# Side-chain swaps in a minibinder against a Clp protease subunit

The target was the ATP-dependent Clp protease proteolytic subunit from Actinidiaceae.

Target sequence: MYLYEAIYSRGIIFLSGEIKAELANMLVGLMIYFGLKNPTDDNDMFMFISSPGGSIRHGTAIFDTMQTVTPRVHTVGLGLVASMAALILSGGEPTSRVALPHTRIMIHQPICTYMELFYNENLMQWNEMQKLRRQVVKMYMAKTGQVRRIVIKDLERDYFMSAIEAKNYGTFGIVDSVGSWQ

Starting minibinder sequence: SKEELMKLLKEADDILESYREKNGDNLDDFYQAGEILFNIAPSKDAKKKLEIIREAVEKGKTIEEIKELYEKLQ

The two are predicted to dock like this:
């Protein structure tokens, strides 16, 4: 955790570990900060990703921020890149989404804790989660060019891919290259 | 530098694949080994540390032994 804090000041950010509120808030804050400091420069950001995924809400916050900030955010997958982390990997700068050769990539919809959906505001929370899941489908479609039916089918299970398979997923892939930038 | 970091991460990726070849496809172990290597790559003396972990992996050390070795390298 603390290693990436020093690296973040140089435009290098690490998405490491489970995506929880603390990590998401930190990454969103850093990306916005760099965007404000460098509105017209060619100072790109590089996000290195090794994560089992996590919260759909926090994952989409990271994803949306990447699309909004002025610096280009290049993504590099390493080790395990699963669930919402795979979506974030696909959200990097077009032509600059990279997976190292032995990266394992998995997509699926994380199952919400049934206690949270069942006990409290279950209908409202259920509706919000369904909206988030539909948004995740649209995000994958937009980033990979894969058709909606196939994305929905693949997200209903733990769909594992090699780096090469991820590159070939849909028209544009989850990543653009394996091993290095083009 | 970003290029030096990428070079170290590529080395880490190779070591992680060697780990998988020696120890099989346990996903949790793969993730933990990757997390260790991922944290070493941007650290001080990363190349020396990666070589130490590489040797342990080549000897077939378990994830628990690699974790212990990582703690000593901190």
């Amino acid at each position: 955790m603390y290693l990436y804090e020093a690296i973040y000041s140089r435009g290098i950010i690490f998405l490491s570990g489970e995506i929880k509120a603390e990590l998401a808030n930190m990454l969103v804050g850093l990306m916005i900060y760099f965007g404000l400091k460098n509105p017209t420069d060619d100072n790109d950001m590089f996000m290195f990703i090794s994560s089992p995924g996590g919260s759909i809400r926090h994952g989409t916050a990271i994803f949306d921020t990447m699309q909004t900030v002025t610096p280009r955010v290049h993504t590099v997958g390493l080790g395990l890149v699963a669930s919402m982390a795979a979506l974030i990997l696909s959200g990097g700068e077009p032509t600059s989404r990279v997976a190292l050769p032995h990266t394992r990539i998995m997509i699926h919809q994380p199952i919400c804790t049934y206690m949270e959906l069942f006990y409290n505001e279950n209908l409202m929370q259920w509706n919000e989660m369904q909206k988030l899941r539909r948004q995740v489908v649209k995000m994958y479609m937009a980033k990979t060019g894969q058709v909606r039916r196939i994305v929905i089918k693949d997200l209903e299970r733990d769909y594992f891919m090699s780096a090469i398979e991820a590159k070939n997923y849909g028209t544009f892939g989850i990543v653009d290259s394996v091993g290095s930038w083009q | 530098s970003k290029e030096e970091l990428m070079k170290l991460l590529k080395e880490a990726d190779d070591i992680l694949e060697s780990y998988r070849e020696k120890n099989g496809d346990n996903l949790d172990d793969f993730y933990q080994a990757g997390e260790i290597l991922f944290n070493i790559a941007p650290s001080k003396d990363a190349k020396k540390k990666l070589e130490i972990i590489r040797e342990a992996v080549e000897k077939g050390k378990t994830i628990e032994e690699i974790k212990e070795l990582y703690e000593k390298l901190q």

All structures and binding effects here were predicted by a model, and experiments might show something different.

## Glu17→Val

The swap Glu17→Val, in the binder's first helix, was computed to be strongly unfavorable against the starting design. Glu17 had rested against the target's His102, but with valine the binder could not be placed reliably, leaving no new contacts to read. A β-branched side chain is awkward in a helix, so the cost may have come from introducing valine more than from removing glutamate. The starting sequence remained the working design.

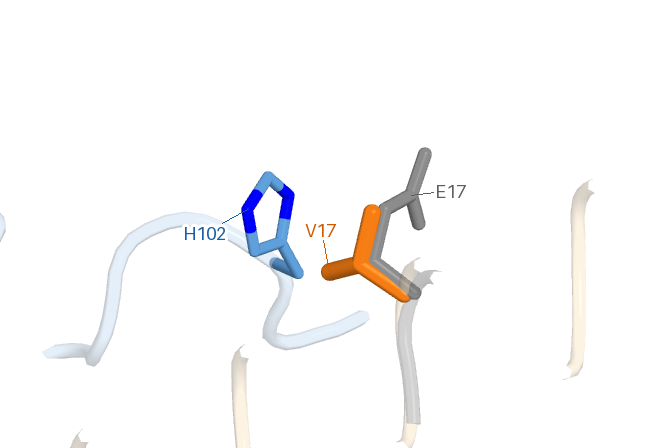
Glu17→Val beside target His102, with the mutant laid onto the earlier design's pose, the old side chain in gray, the new one in orange and the target in blue. These views use one predicted model apiece and draw its polar contacts as dashes; the description keeps to bonds found in a majority of the models.

## Pro42→Gln

With Pro42→Gln, in the second helix, the mutant came out ahead in the prediction. Proline and glutamine both lay against the target's Phe14, so the contacts did not explain the gain. Proline lacks the amide hydrogen that a helix uses for backbone hydrogen bonding, and glutamine plausibly steadied this stretch while keeping the same partner. Gln42 was carried into the working design.

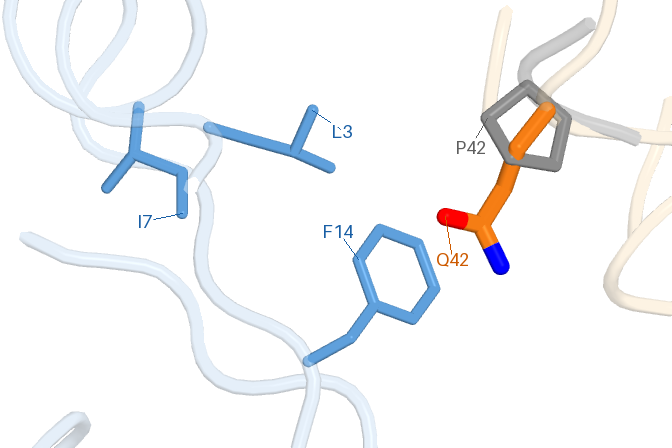
Pro42→Gln with target residues Leu3, Ile7 and Phe14.

## Asp13→Trp/Leu27→Ile

The double mutant Asp13→Trp/Leu27→Ile was far inferior by the score and was dropped. In the first helix, Asp13 had fitted against target Leu100 and His102 and hydrogen-bonded to the His102 backbone. In the second, Leu27 had met target Leu80 and Phe160. The mutant gave no trustworthy binding geometry. A bulky indole seemed a poor substitute for a small hydrogen-bond acceptor, although the effects of the two swaps could not be separated.

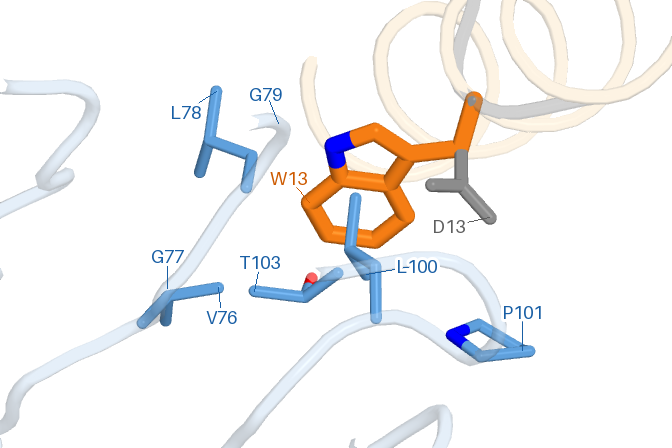
Asp13→Trp superimposed on the earlier design's pose, among target residues including Leu78, Gly79, Leu100 and Pro101.

## Leu9→Ile/Leu27→Ile

Leu9→Ile/Leu27→Ile gave a mutant predicted to bind much more weakly than the working design. Leu9, in the first helix, had contacted target Phe48; isoleucine kept that partner and also reached target Phe14 and Leu78. Ile27 still met target Leu80 and Phe160. Nearby, binder Leu5 lost target Phe48, and binder Met6 traded target Val76 for Phe48. Moving the side-chain branch closer to the backbone may have disturbed the hydrophobic fit or the helices themselves. Neither swap could be blamed individually, and neither was kept.

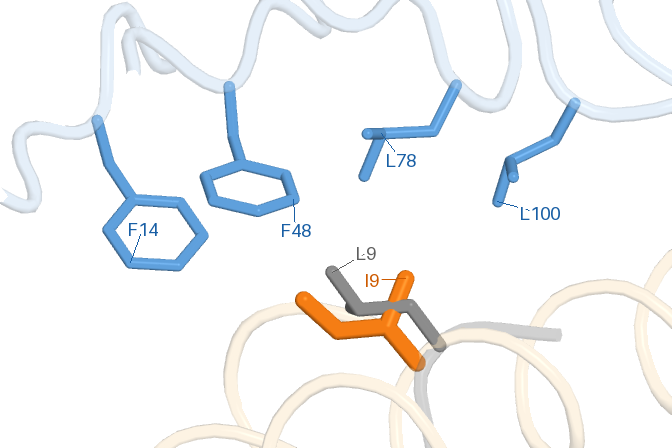
Leu9→Ile with target Phe14, Phe48, Leu78 and Leu100.

## Lys10→Met

The first-helix mutant Lys10→Met came out far behind in the prediction. Lysine had donated a hydrogen bond to the backbone of target Gly179. Methionine, which has no side-chain donor, instead lay against the target's loop residues Leu100, Pro101 and Gly179.

Binder Asp13 lost both its contact with target Leu100 and its bond to the His102 backbone, while binder Leu5 lost target Phe14. New hydrogen bonds joined binder Asp14 to target His102 and the backbones of binder Phe30 and target Leu80, and binder Leu37 reached target Leu78. These gains apparently did not make up for the disturbance, and Lys10 stayed.

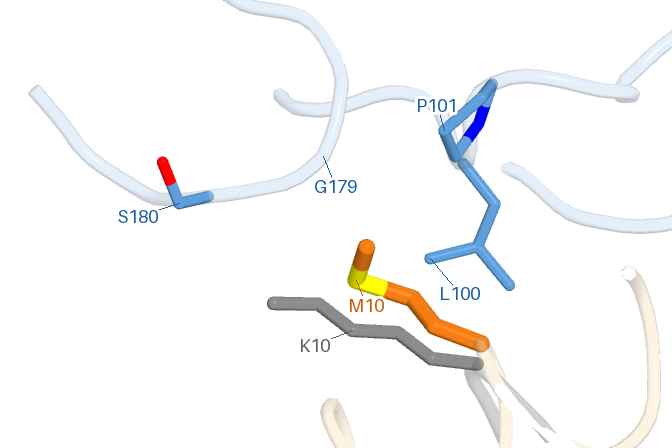
Lys10→Met with target Leu100, Pro101, Gly179 and Ser180.

## Glu17→Gly

Glu17→Gly was computed to be favorable and joined Gln42 in the working design. Where glutamate had leaned on target His102, glycine only grazed it. Binder Lys10 also lost its bond to target Gly179, and binder Leu27 lost target Leu80, so the contacts offered no explanation for the gain. Since glycine usually destabilizes a helix, helix preference alone could not account for both this result and the valine one. Perhaps the position benefited from having little bulk beside target His102.

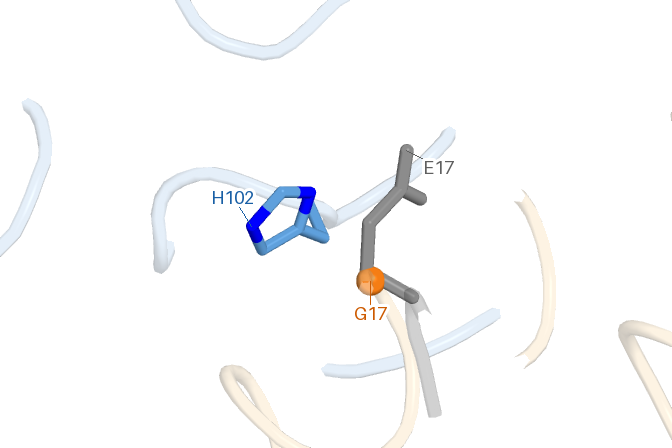
Glu17→Gly next to target His102.

## Leu16→Ser

By the score, Leu16→Ser was markedly inferior to the new working design. Leu16, in the first helix, had only brushed target Gly79, and serine made similarly marginal contact with target His102. Such a small change at the interface did not account for the penalty. Leucine may have supported the binder's own fold, which a small polar residue would do less well. It was retained.

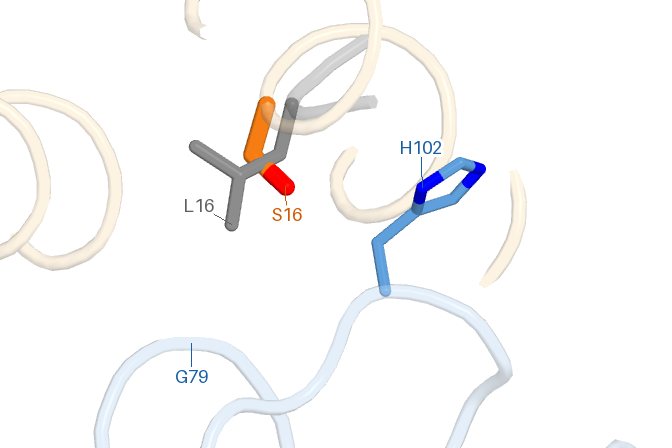
Leu16→Ser with target Gly79 and His102.

## Lys2→Gln

After the swap Lys2→Gln, at the start of the first helix, the binder was predicted to bind far more weakly. Both side chains lay against target Phe46 and Trp181. Farther away, binder Leu9 lost target Leu78, and binder Arg20 parted from target Arg104, ending a contact but also a close pairing of like charges. Binder Lys10 gained contact with target Gly179, and binder Phe30 gained contact and a backbone hydrogen bond with target Leu80. Lysine's positive charge may have suited the two aromatic rings better than a neutral amide did. The working design kept Lys2.

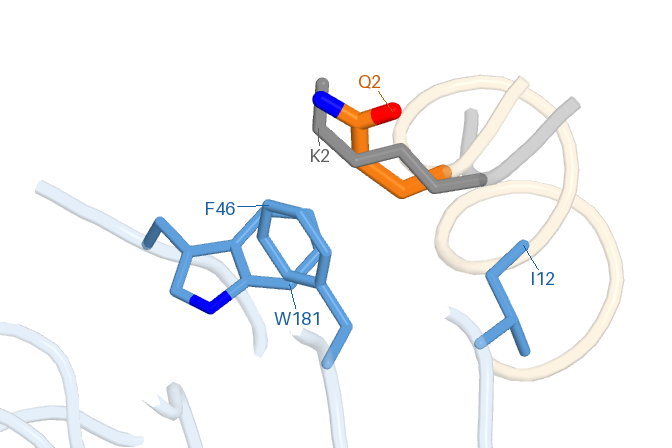
Lys2→Gln with target Ile12, Phe46 and Trp181.

## Asp13→Glu/Phe30→Ile

Together, the swaps Asp13→Glu/Phe30→Ile were computed to be highly unfavorable and were discarded. Asp13 had engaged target Leu100 and His102, and Phe30, in the second helix, had rested on target Gly79 and Arg104. No dependable arrangement of the mutant complex emerged. Glutamate preserved the charge but may have been too long for the bond to the target backbone, while isoleucine replaced a flat ring with a branched chain. Either or both could have been responsible.

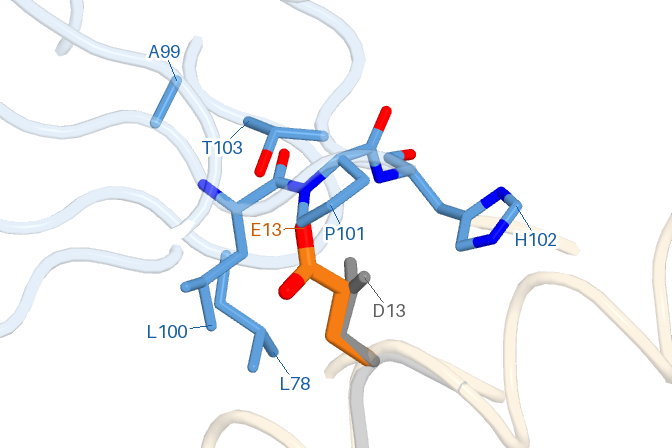
Asp13→Glu overlaid on the earlier design's pose, with target Leu78 and the stretch from Ala99 to Thr103.

## Asn39→Met

Asn39→Met, in the second helix, came out behind in the prediction and was not adopted. Asparagine had skimmed target Ser16, whereas methionine found no consistent partner. Elsewhere, binder Asp25 formed a salt bridge with target Arg104, binder Lys10 reached target Gly179, and binder Phe30 made a backbone hydrogen bond with target Leu80. However, binder Leu5, Leu9 and Arg20 lost target Phe14, Leu78 and Arg104, respectively. Looser seating of the first helix may have outweighed the additions.

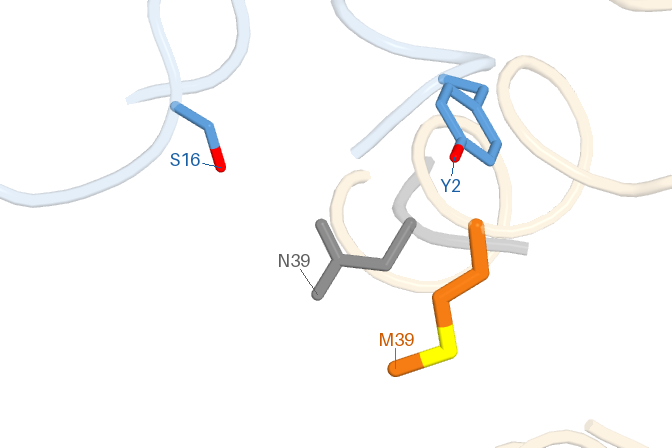
Asn39→Met with target Tyr2 and Ser16.

## Phe30→Leu

The mutant Phe30→Leu was inferior by the score, so phenylalanine stayed. Its ring had spanned target Gly79 and Arg104, but leucine reached only Arg104. Hydrophobic character alone seemed insufficient here, perhaps because a broad aromatic face can both cover a glycine and interact favorably with an arginine.

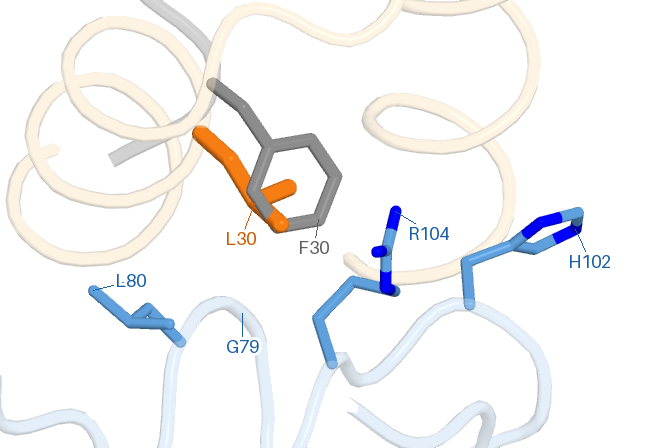
Phe30→Leu with target Gly79, Leu80, His102 and Arg104.

## Glu35→Thr

Glu35→Thr, in the second helix, came out about level in the prediction. Glutamate had made only glancing contact with target Gly17, and threonine made no lasting contact with the target. Presumably neither contributed much to the interface. The working design retained Glu35.

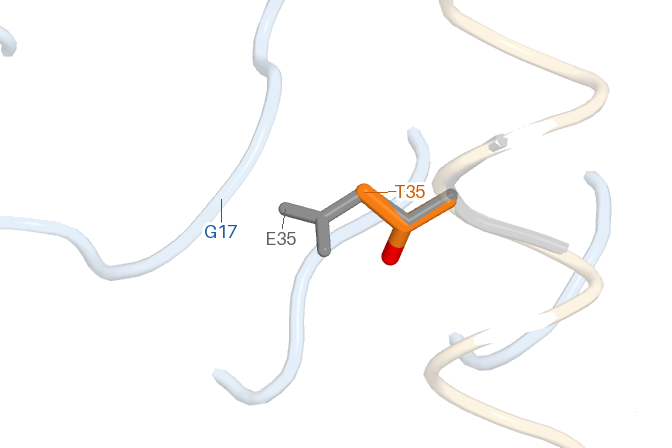
Glu35→Thr near target Gly17.

## Asp13→Leu

The single swap Asp13→Leu was computed to be very unfavorable and was set aside. Aspartate had sat against target Leu100 and His102; with leucine, the binder's placement became uncertain. Leucine branches at the same carbon as aspartate, but its side chain cannot accept a hydrogen bond from the target's His102 backbone. This mutant isolated position 13 and suggested that the carboxylate mattered, a reading compatible with both double mutants if its reach mattered too.

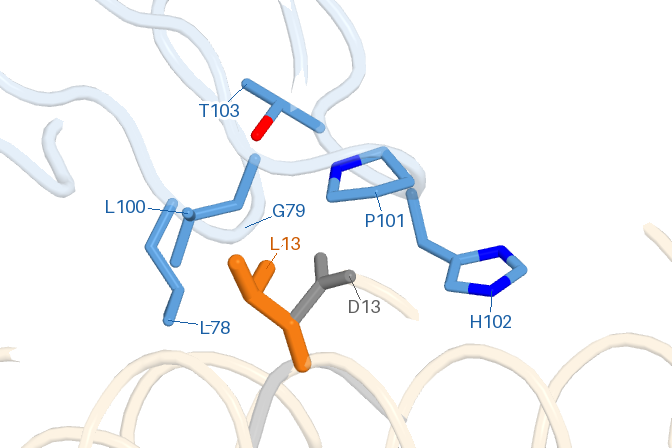
Asp13→Leu placed on the earlier design's pose, with target Leu78, Gly79 and Leu100 through Thr103.

## Glu35→Gln/Phe38→Met

The second-helix mutant Glu35→Gln/Phe38→Met was predicted to bind more tightly and became the working design. Where Glu35 had hardly engaged the target, Gln35 hydrogen-bonded to target Ser16 and Ser50 and to the backbones of target Gly17 and Ser50. An amide can both donate and accept, which probably suited these hydroxyls and peptide groups, and threonine may have been too short to reach them.

Met38 kept phenylalanine's contacts with target Phe14, Phe48, Ser50 and Leu78 but gave up Ser16 and Ile49, possibly making room for the glutamine. Binder Met6 also reached target Leu100, and binder Leu27 regained target Leu80. The credit belonged to the pair, since neither swap was tried alone.

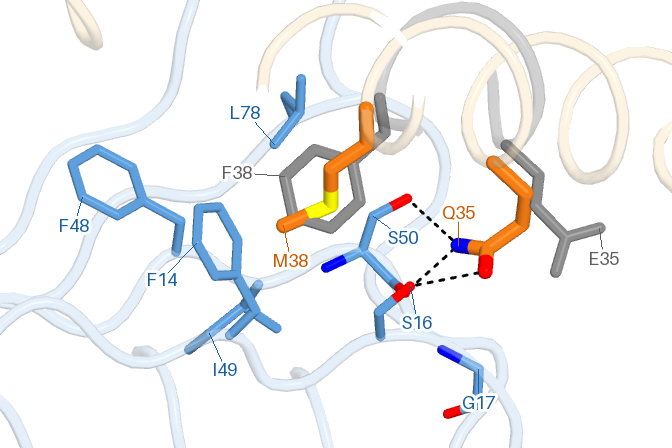
Glu35→Gln/Phe38→Met with target Phe14, Ser16, Gly17, Phe48, Ile49, Ser50 and Leu78.

## Phe30→His

With Phe30→His, the mutant fell far behind the working design in the prediction and was not kept. Histidine held on to target Arg104 but exchanged Gly79 for Leu80, with which it also formed a backbone hydrogen bond. Binder Lys2 and Lys10 gained target Trp181 and Gly179, respectively, and target Arg104 traded its like-charge neighbor, binder Arg20, for a salt bridge with binder Asp25. Meanwhile, binder Leu5 lost target Phe14 and binder Met6 lost target Leu100. Taken with the leucine result, this suggested that position 30 preferred a ring that was large and nonpolar.

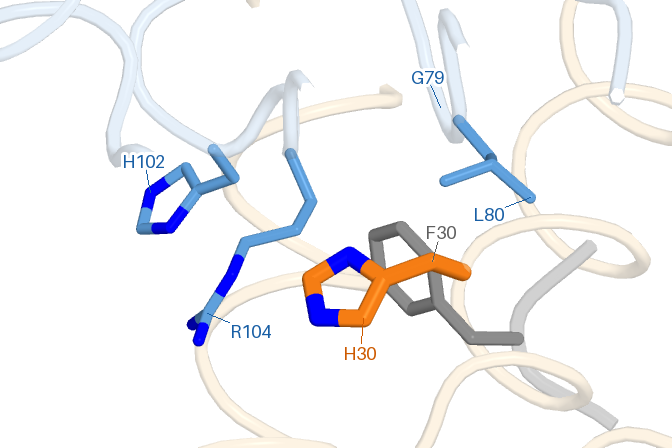
Phe30→His with target Gly79, Leu80, His102 and Arg104.

## Glu17→Gly/Glu35→Gln/Phe38→Met/Pro42→Gln

The best design overall carried Glu17→Gly/Glu35→Gln/Phe38→Met/Pro42→Gln. It was far superior to the starting design by the score, and its interface was predicted with confidence.

Final sequence: SKEELMKLLKEADDILGSYREKNGDNLDDFYQAGQILMNIAQSKDAKKKLEIIREAVEKGKTIEEIKELYEKLQ

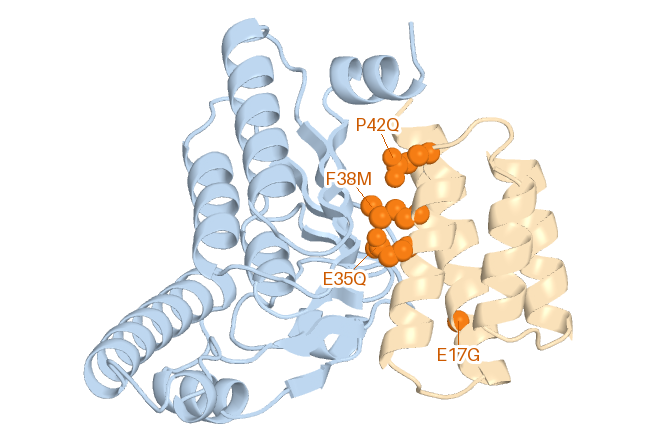
The whole final complex, with the target in pale blue, the binder in pale orange and the side chains that differ from the start as orange spheres.

## What the predictions favored

The predictions favored two helices presenting nonpolar side chains to the target's strands. Binder Leu5, Met6, Leu9 and Met38 covered the surface around target Phe14, Phe48, Val76 and Leu78, while binder Leu27 and Tyr31 met the region around target Leu80. Phenylalanine was preferred at binder position 30, against target Gly79 and Arg104, and lysine at position 2, beside target Phe46.

The favored polar anchors were a short carboxylate at binder position 13, bonded to target His102, and glutamine at 35, bonded around target Ser16 and Ser50 and accompanied by methionine at 38. In supporting positions, the predictions preferred binder Lys10, Leu16 and Gly17, and glutamine over proline at 42.

They argued against replacing the binder's Asp13 or Phe30, removing the lysine at 2 or 10, introducing serine at 16, valine at 17 or methionine at 39, and putting isoleucine at both 9 and 27. Extra hydrogen bonds or salt bridges brought no net predicted benefit when the first helix lost hydrophobic contacts with the target's strands.